# Designing a minibinder against a Sphingomonas UPF0235 protein

The target, UPF0235 protein LVY65_04960 from Sphingomonas: MKRPDAGCAIAIRVTTRSSKPGIGDWRKDADGREELEIRVSAAPTDGEANAAVIKLLAKKLGIPRSSIEIVSGESSRHKRIALAIDEAELRTRLS

The starting design, an 82-residue minibinder: MTLAEQIRAMLRTPAGQYLFIGYAVAFRHQADEYEERLTTGERAKMSPAEIRKAERFIRWQRRNKGLFRRGLRRAAELIAQQ

Here is the predicted structure of the unmutated complex.
């Protein structure tokens, strides 16, 4: 197996049942840390919203869905995501 | 050194945390790709040796799936504290 590139982890805030699905802006949370706003049309059911988030990120970033993993907050609007992409490159592609 | 010990060692530094995330996610992606090849018409294009290698990798990755997931959660926590 060849050496993988470094990955990153980000915090996101998910809005479900949105009529305007998409990736929004970075906003500060209550602790002053950045969260990426993500809107999905899916219902708040964990499996549906989570799958929609992964699909949207994969499409925007141009990486496979299996290179994206929700590592905490599976049942929360506030989630942490691990991705097999460098954070600087991730931010470039999201801008 | 056990896999758990290797993960803990990697997580001691920020560089190790980012590298571990890349490794753990890539391992799952590779295991998922192997499973897809083995369960579709692509299997017929694989030699017996390639099939054995793929099956061994899948078993290893799935056996350690919990450990990788716990390590990913911890790496993400540590990065958030930076």
């Amino acid at each position: 197996m060849k050496r993988p590139d470094a990955g990153c982890a980000i915090a996101i805030r998910v809005t479900t049942r949105s009529s305007k699905p998409g990736i929004g802006d970075w906003r500060k949370d209550a602790d002053g840390r950045e969260e990426l706003e993500i809107r999905v049309s899916a219902a708040p059911t964990d499996g549906e919203a989570n799958a929609a988030v992964i699909k949207l990120l994969a499409k925007k970033l141009g990486i496979p869905r299996s290179s994206i993993e929700i590592v905490s907050g599976e049942s929360s609007r506030h989630k942490r995501i691990a991705l097999a992409i460098d954070e600087a490159e991730l931010r470039t592609r999201l801008s | 050194m056990t896999l758990a010990e290797q993960i803990r060692a990697m997580l001691r530094t920020p560089a190790g945390q980012y590298l571990f995330i890349g490794y753990a996610v890539a391992f799952r992606h590779q295991a998922d790709e192997y499973e897809e090849r083995l369960t579709t018409g692509e299997r017929a294009k694989m030699s017996p040796a390639e099939i054995r290698k793929a099956e061994r990798f899948i078993r290893w990755q799935r056996r350690n799936k919990g450990l990788f997931r716990r390590g990913l959660r911890r790496a993400a926590e540590l990065i958030a504290q930076q």

The site spans the target's N-terminal segment, the stretch from P64 to E74, and a strand carrying R80 and A82. Binder helix 2 lies against the N-terminal segment and reaches across to target S66, while helix 4 meets target V71, E74 and R80.

All structures and binding changes here are computed predictions rather than measurements. Each trial alters the current lead, the best design so far, which at first is the starting design.

## Trial 1: A76G

Binder A76, in helix 4, rests against target R80. What follows from removing its methyl group?

Prediction: The modelled interaction gets weaker. The backbone of G76 hydrogen bonds to target R80, but the packing there is gone, and binder Y18 loses contact with target C8. Glycine may both leave a small gap and make the helix less stable.

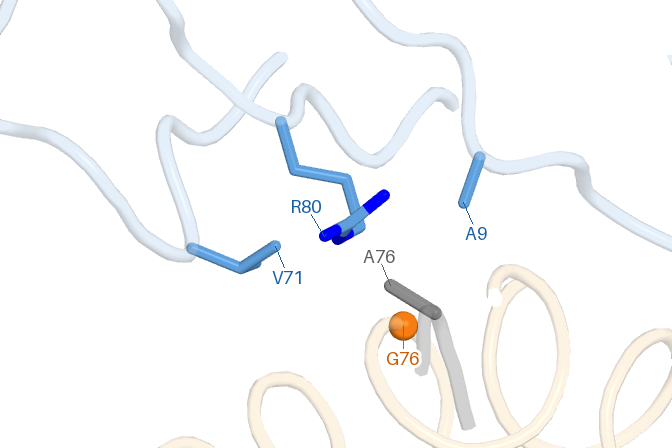
A76G beside target A9, V71 and R80, with the old side chain in gray, the new in orange and target residues in blue. Only one of the repeated predictions is pictured each time, with dashes for its possible hydrogen bonds; only those that persist from model to model count as bonds in the text.

## Trial 2: D32N

Binder D32, in helix 2, only grazes target S66. Does replacing its charge with a neutral amide matter?

Prediction: Modelled binding is about the same, and the change is not kept. N32 is just as marginal, although binder R28 gains packing against target E69. This position seems too peripheral for its charge to count.

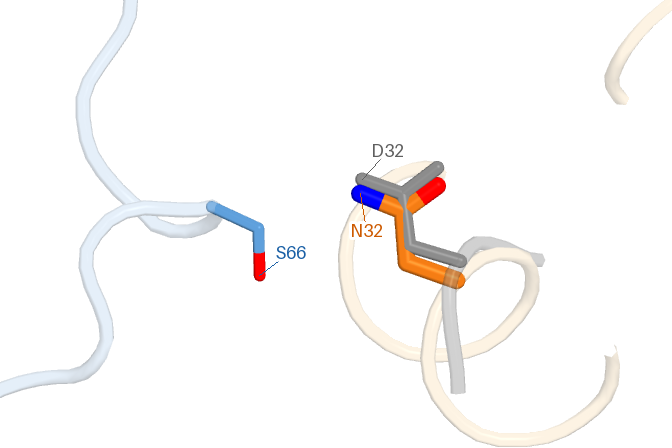
D32N next to target S66.

## Trial 3: R73Y

In helix 4, binder R73 forms a salt bridge with target E74 and a hydrogen bond to the backbone of target V71. How does tyrosine fare here?

Prediction: The design is predicted to bind more weakly. Y73 leans on target S72 but makes neither polar contact, and binder A76 parts from target R80. The ring's packing probably fails to repay what is lost.

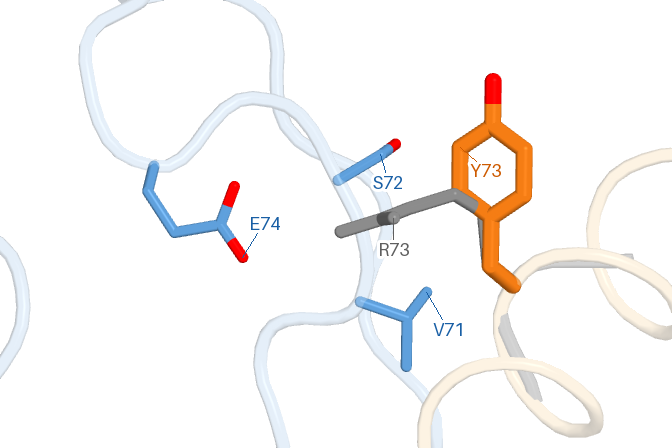
R73Y with target V71, S72 and E74.

## Trial 4: I21E

Binder I21, in helix 2, nestles among target G7, C8 and A82. What does glutamate do in its place?

Prediction: There is a large predicted loss. The binder can no longer be placed reliably on the target, so no new contacts can be described. A likely cause is the cost of stripping water from a carboxylate to bury it in a largely nonpolar patch.

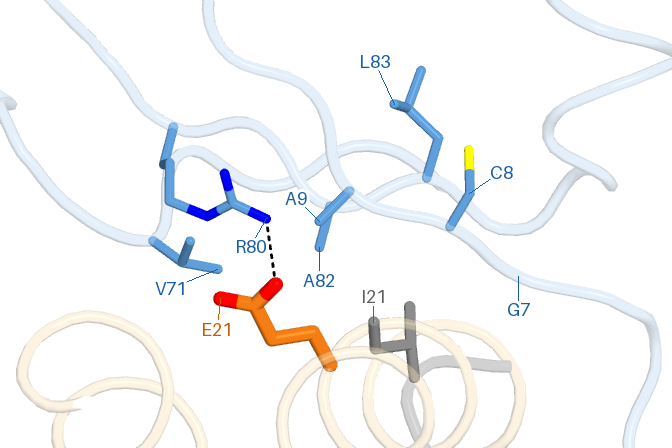
I21E among target residues including G7, C8, V71 and A82.

## Trial 5: L72M

Binder L72, in helix 4, makes a hydrophobic contact with target V71. What is the effect of methionine, also nonpolar but longer and unbranched?

Prediction: The modelled interaction weakens. M72 reaches target E69 as well as V71, but binder F57 loses target M1 and binder A76 loses target R80. Leucine's compact, branched shape may seat the helix in a way that methionine cannot.

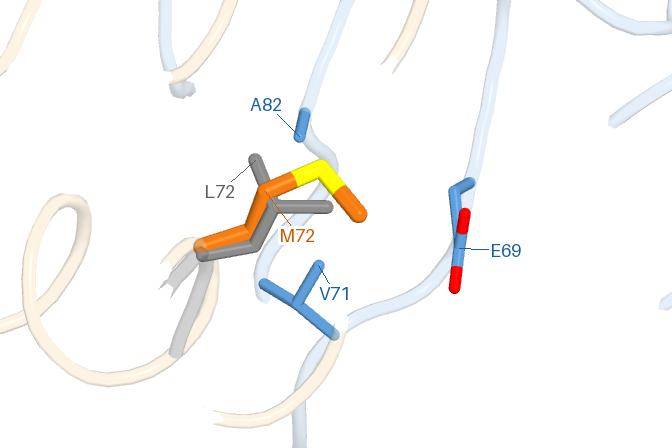
L72M near target E69, V71 and A82.

## Trial 6: A76E

The current lead still has the small A76 against target R80. What happens when an acidic side chain faces that arginine?

Prediction: The design is predicted to bind far more weakly. E76 does form a salt bridge with target R80 and also touches target A9 and V71, while binder Y18 loses target C8. Crowding and partial burial of the charge plausibly outweigh the ion pair.

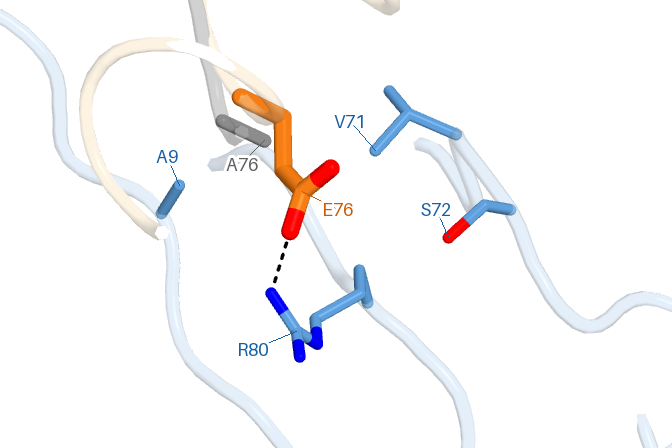
A76E with target A9, V71, S72 and R80.

## Trial 7: R69Q

Binder R69, in helix 4, makes salt bridges with target E69 and E74 and hydrogen bonds to the backbone of target I70. How does neutral glutamine compare?

Prediction: There is no clear predicted gain or loss, so R69 stays. Q69 gives up those bonds and merely brushes target E69. Perhaps the arginine's contacts earn about as much as they cost in lost hydration and flexibility.

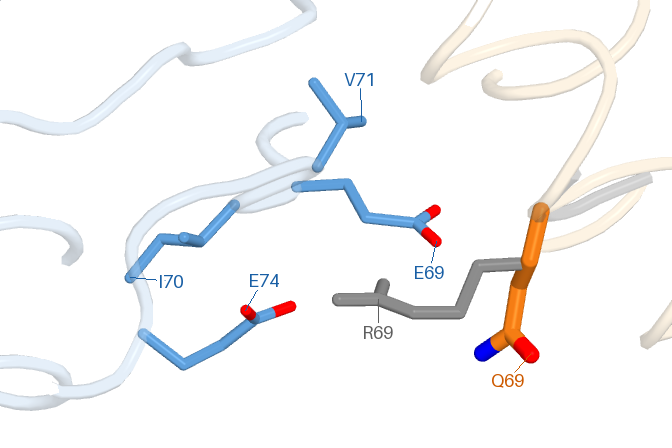
R69Q alongside target E69, I70, V71 and E74.

## Trial 8: A80R

Near the end of helix 4, binder A80 hydrogen bonds through its backbone to target R33. What does a long, positive side chain do here?

Prediction: The modelled interaction holds about level. The new arginine keeps the backbone bond, pairs with target D29 and lies against target R33 and R80, while binder A76 loses its contact with target R80. Repulsion from those target arginines may cancel the added salt bridge.

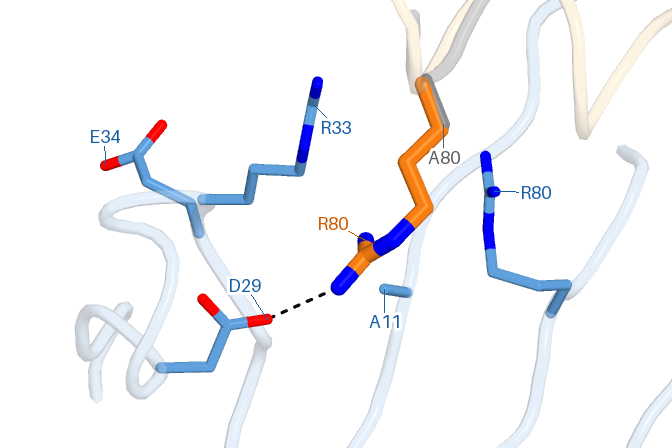
Binder change A80R amid target residues including D29, R33 and R80.

## Trial 9: A80S

Binder A80, with its backbone bond to target R33, now becomes serine. Does a small hydroxyl group make a difference?

Prediction: Computed binding is essentially unchanged. S80 keeps the same hydrogen bond and adds nothing, as suits a contact that does not involve the side chain.

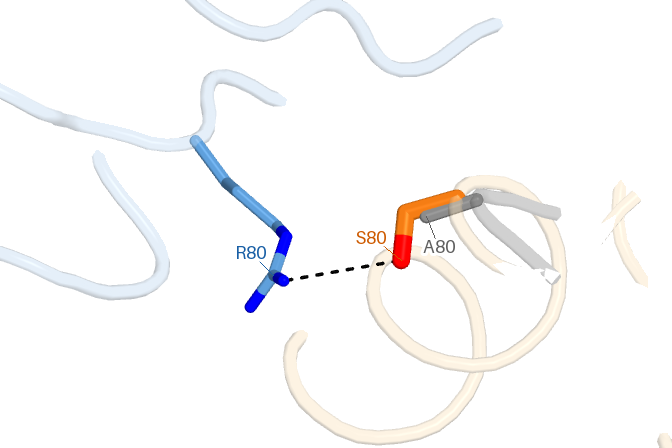
Binder change A80S beside target R80.

## Trial 10: A80D

Binder A80 engages only target R33, but target R80 is also close. How does aspartate fare between these positive charges?

Prediction: Expected binding again stays about the same, and the current lead keeps alanine. Binder D80 retains the backbone bond and adds packing and a salt bridge with target R80. With basic, neutral and acidic replacements all alike, this helix end is probably exposed enough for water to blunt side-chain interactions.

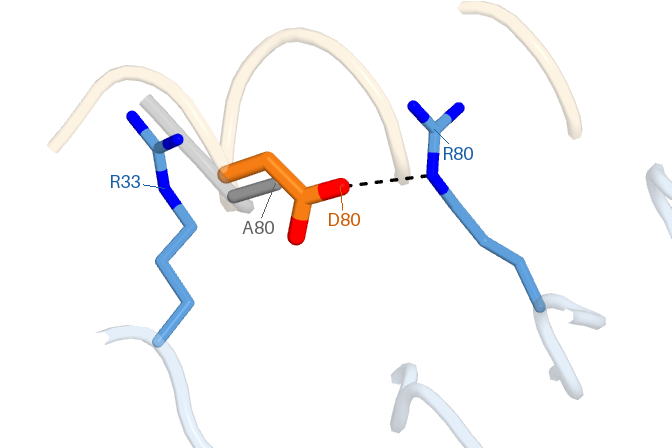
Binder change A80D with target R33 and R80.

## Trial 11: L72K

Binder L72 sits against target V71, with target E69 nearby. What comes of putting lysine there?

Prediction: The modelled interaction gets much weaker. K72 forms a salt bridge with target E69 but leaves V71, and the binder shifts. Its L3 and Q6 now meet target M1, while its Y18 loses target G7 and C8 and its I21 loses target G7. Together with L72M, this suggests that leucine's fit helps position the whole binder.

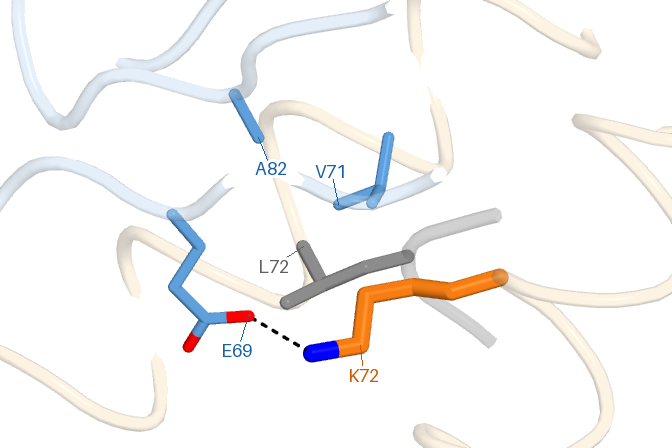
L72K near target E69, V71 and A82.

## Trial 12: A76W

Binder A76 offers target R80 only a methyl group. What is the result of installing the largest side chain?

Prediction: The predicted loss is large. W76 touches target A9, I10, A11, V71 and R80 and hydrogen bonds to the target backbone at I10 and I81, while binder R73 gains packing with target V71. These added contacts do not explain the outcome. Since glycine and glutamate also lose ground, the space may suit something of alanine's size.

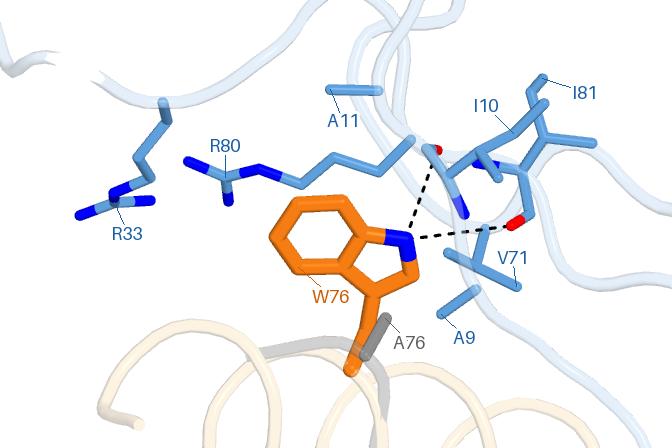
A76W surrounded by target residues including A9, I10, V71, R80 and I81.

## Trial 13: R28Q

Binder R28, in helix 2, lies against target S66, hydrogen bonds to the target backbone at S66 and I68, and forms a salt bridge with target E69. What does glutamine make of this position?

Prediction: The design is predicted to bind more weakly. Q28 is left with just a hydrogen bond to target E69. The missing arginine contacts are a tempting explanation, but a single replacement cannot establish that they are the cause.

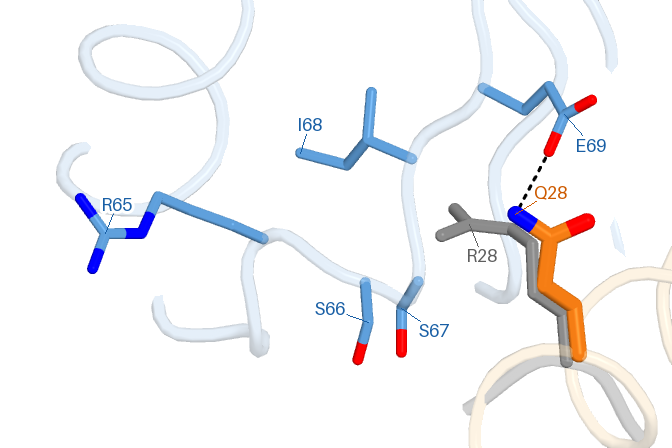
R28Q facing target R65 through E69.

## Trial 14: R28T

The same binder R28, bonded to target S66, I68 and E69, is exchanged for threonine. How does a short, branched side chain do?

Prediction: Modelled binding is about level with the current lead, which keeps R28. T28 has only faint contact with target S66 and E69, so the arginine's bonds appear dispensable. The contacts do not explain why glutamine fares worse than threonine.

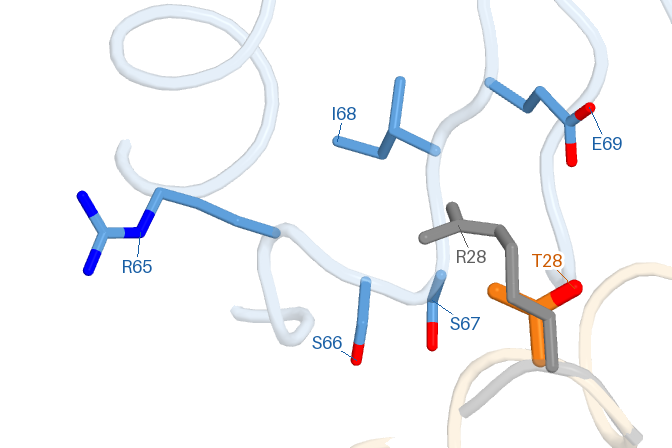
R28T facing target R65 through E69.

## Trial 15: H29R

Binder H29, in helix 2, touches target P64 and S66 and hydrogen bonds to that serine. What happens with arginine?

Prediction: The modelled interaction gets stronger, and H29R joins the current lead. R29 lies along target S66 and hydrogen bonds to both S66 and S67, although binder R28 loses its bond to the backbone of target I68. Arginine's reach and flexible hydrogen bonding may suit this polar patch better than the shorter ring does.

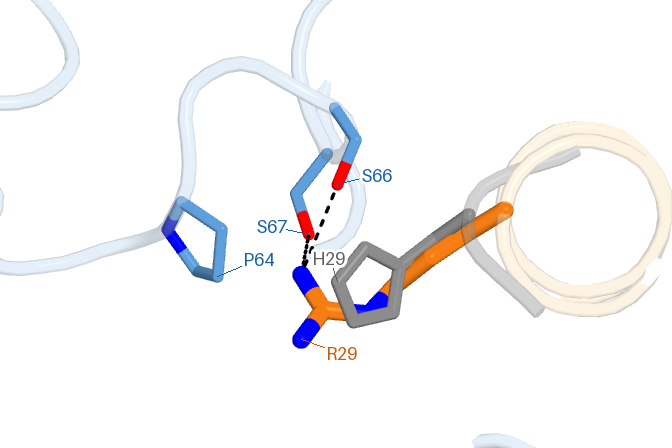
H29R beside target P64, S66 and S67.

## Trial 16: Y18R

In the current lead, Y18 of helix 2 shares a backbone-to-backbone hydrogen bond with target G7, touches target C8 and hydrogen bonds to target E87. How does arginine compare?

Prediction: This is a predicted gain, and the current lead becomes Y18R/H29R. R18 preserves the backbone bond, settles against target G7 and forms a salt bridge with target E87. Turning a neutral hydrogen bond into a charge pair is the likely benefit. Binder R29 loses its bond to target S67, which therefore seems inessential.

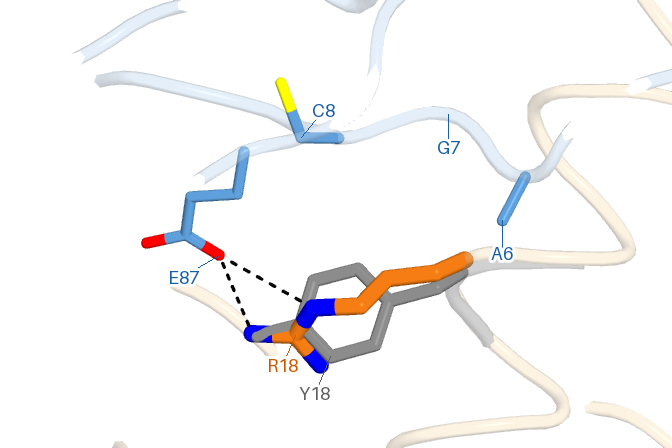
Y18R with target A6, G7, C8 and E87.

## Trial 17: F27M

Binder F27, in helix 2, rests on target M1. What follows when methionine replaces the ring?

Prediction: Computed binding hardly moves, and F27 is retained. M27 has no lasting contact with the target, while binder L19 regains contact with target A6. The very end of the target chain may be too mobile for this packing to be worth much.

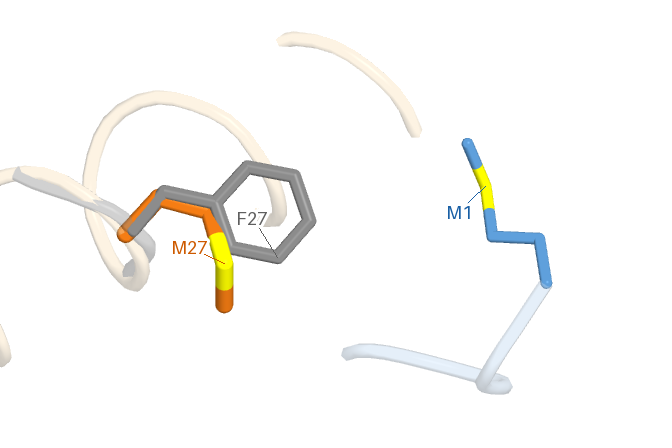
F27M next to target M1.

## Trial 18: E77Y

Binder E77, in helix 4, lies against target R80 in the current lead. Does an aromatic side chain alter matters?

Prediction: The design is predicted to bind about as tightly as before, so the change is not carried forward. Y77 only skims target R80. Elsewhere, binder R73 gains packing with target V71 and binder Q81 hydrogen bonds to target R33, so small gains and losses may balance.

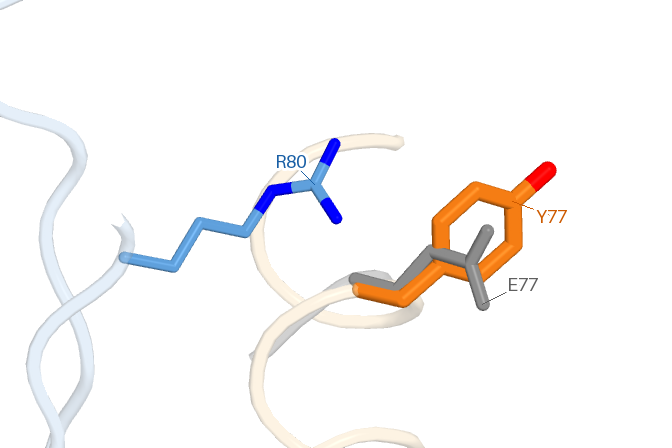
E77Y beside target R80.

## Trial 19: R69N

Binder R69 still pairs with target E69 and E74 and bonds to the backbone of target I70. What does the much shorter asparagine do?

Prediction: The modelled interaction is about the same, and the current lead stands. N69 scarcely reaches target E69. As with glutamine, the arginine's polar contacts vanish at little predicted cost, suggesting that their net contribution is small.

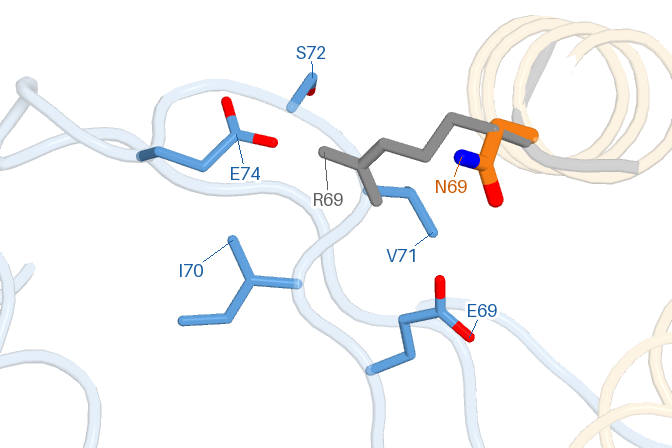
R69N alongside target E69, I70, V71, S72 and E74.

## The final design

The best design overall carries Y18R/H29R: MTLAEQIRAMLRTPAGQRLFIGYAVAFRRQADEYEERLTTGERAKMSPAEIRKAERFIRWQRRNKGLFRRGLRRAAELIAQQ

It is predicted to bind far more tightly than the starting design, and its interface is modelled with confidence. Both changes lie in helix 2, and each brings a predicted gain in its own trial.

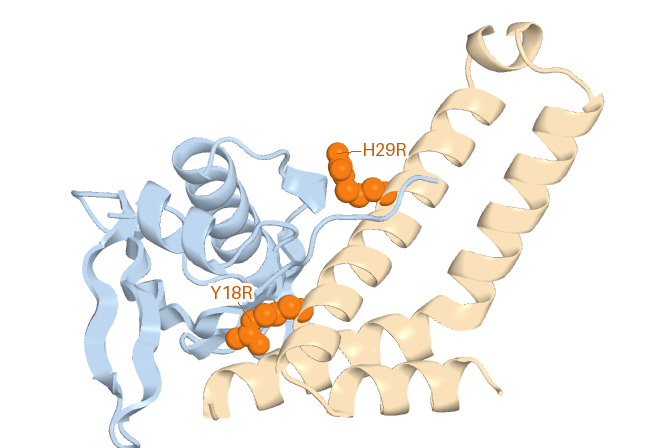
The final complex, with the target in pale blue, the binder in pale orange and the changed side chains, R18 and R29, as orange spheres.

## What this target wants from a binder

The predictions favor a closely fitted nonpolar center: binder I21 against target G7 and C8, L72 against target V71, and the small A76 against target R80. They strongly disfavor the charged replacements tried at these positions, even where a salt bridge forms. Shape appears to matter too, so methionine at 72 and glycine or tryptophan at 76 are also choices to avoid.

Around that center, the predictions favor arginine at binder position 18, pairing with target E87 while the backbone holds target G7, and at position 29, hydrogen bonding to target S66. They prefer arginine to tyrosine at binder position 73. At position 28 they accept arginine or threonine but disfavor glutamine.

Binder positions 27, 32, 69, 77 and 80 tolerate the changes tried, with no clear predicted gain. Extra contacts alone are a poor guide on this target: the predictions favor preserving the central fit and placing long, positive side chains where helix 2 meets polar partners.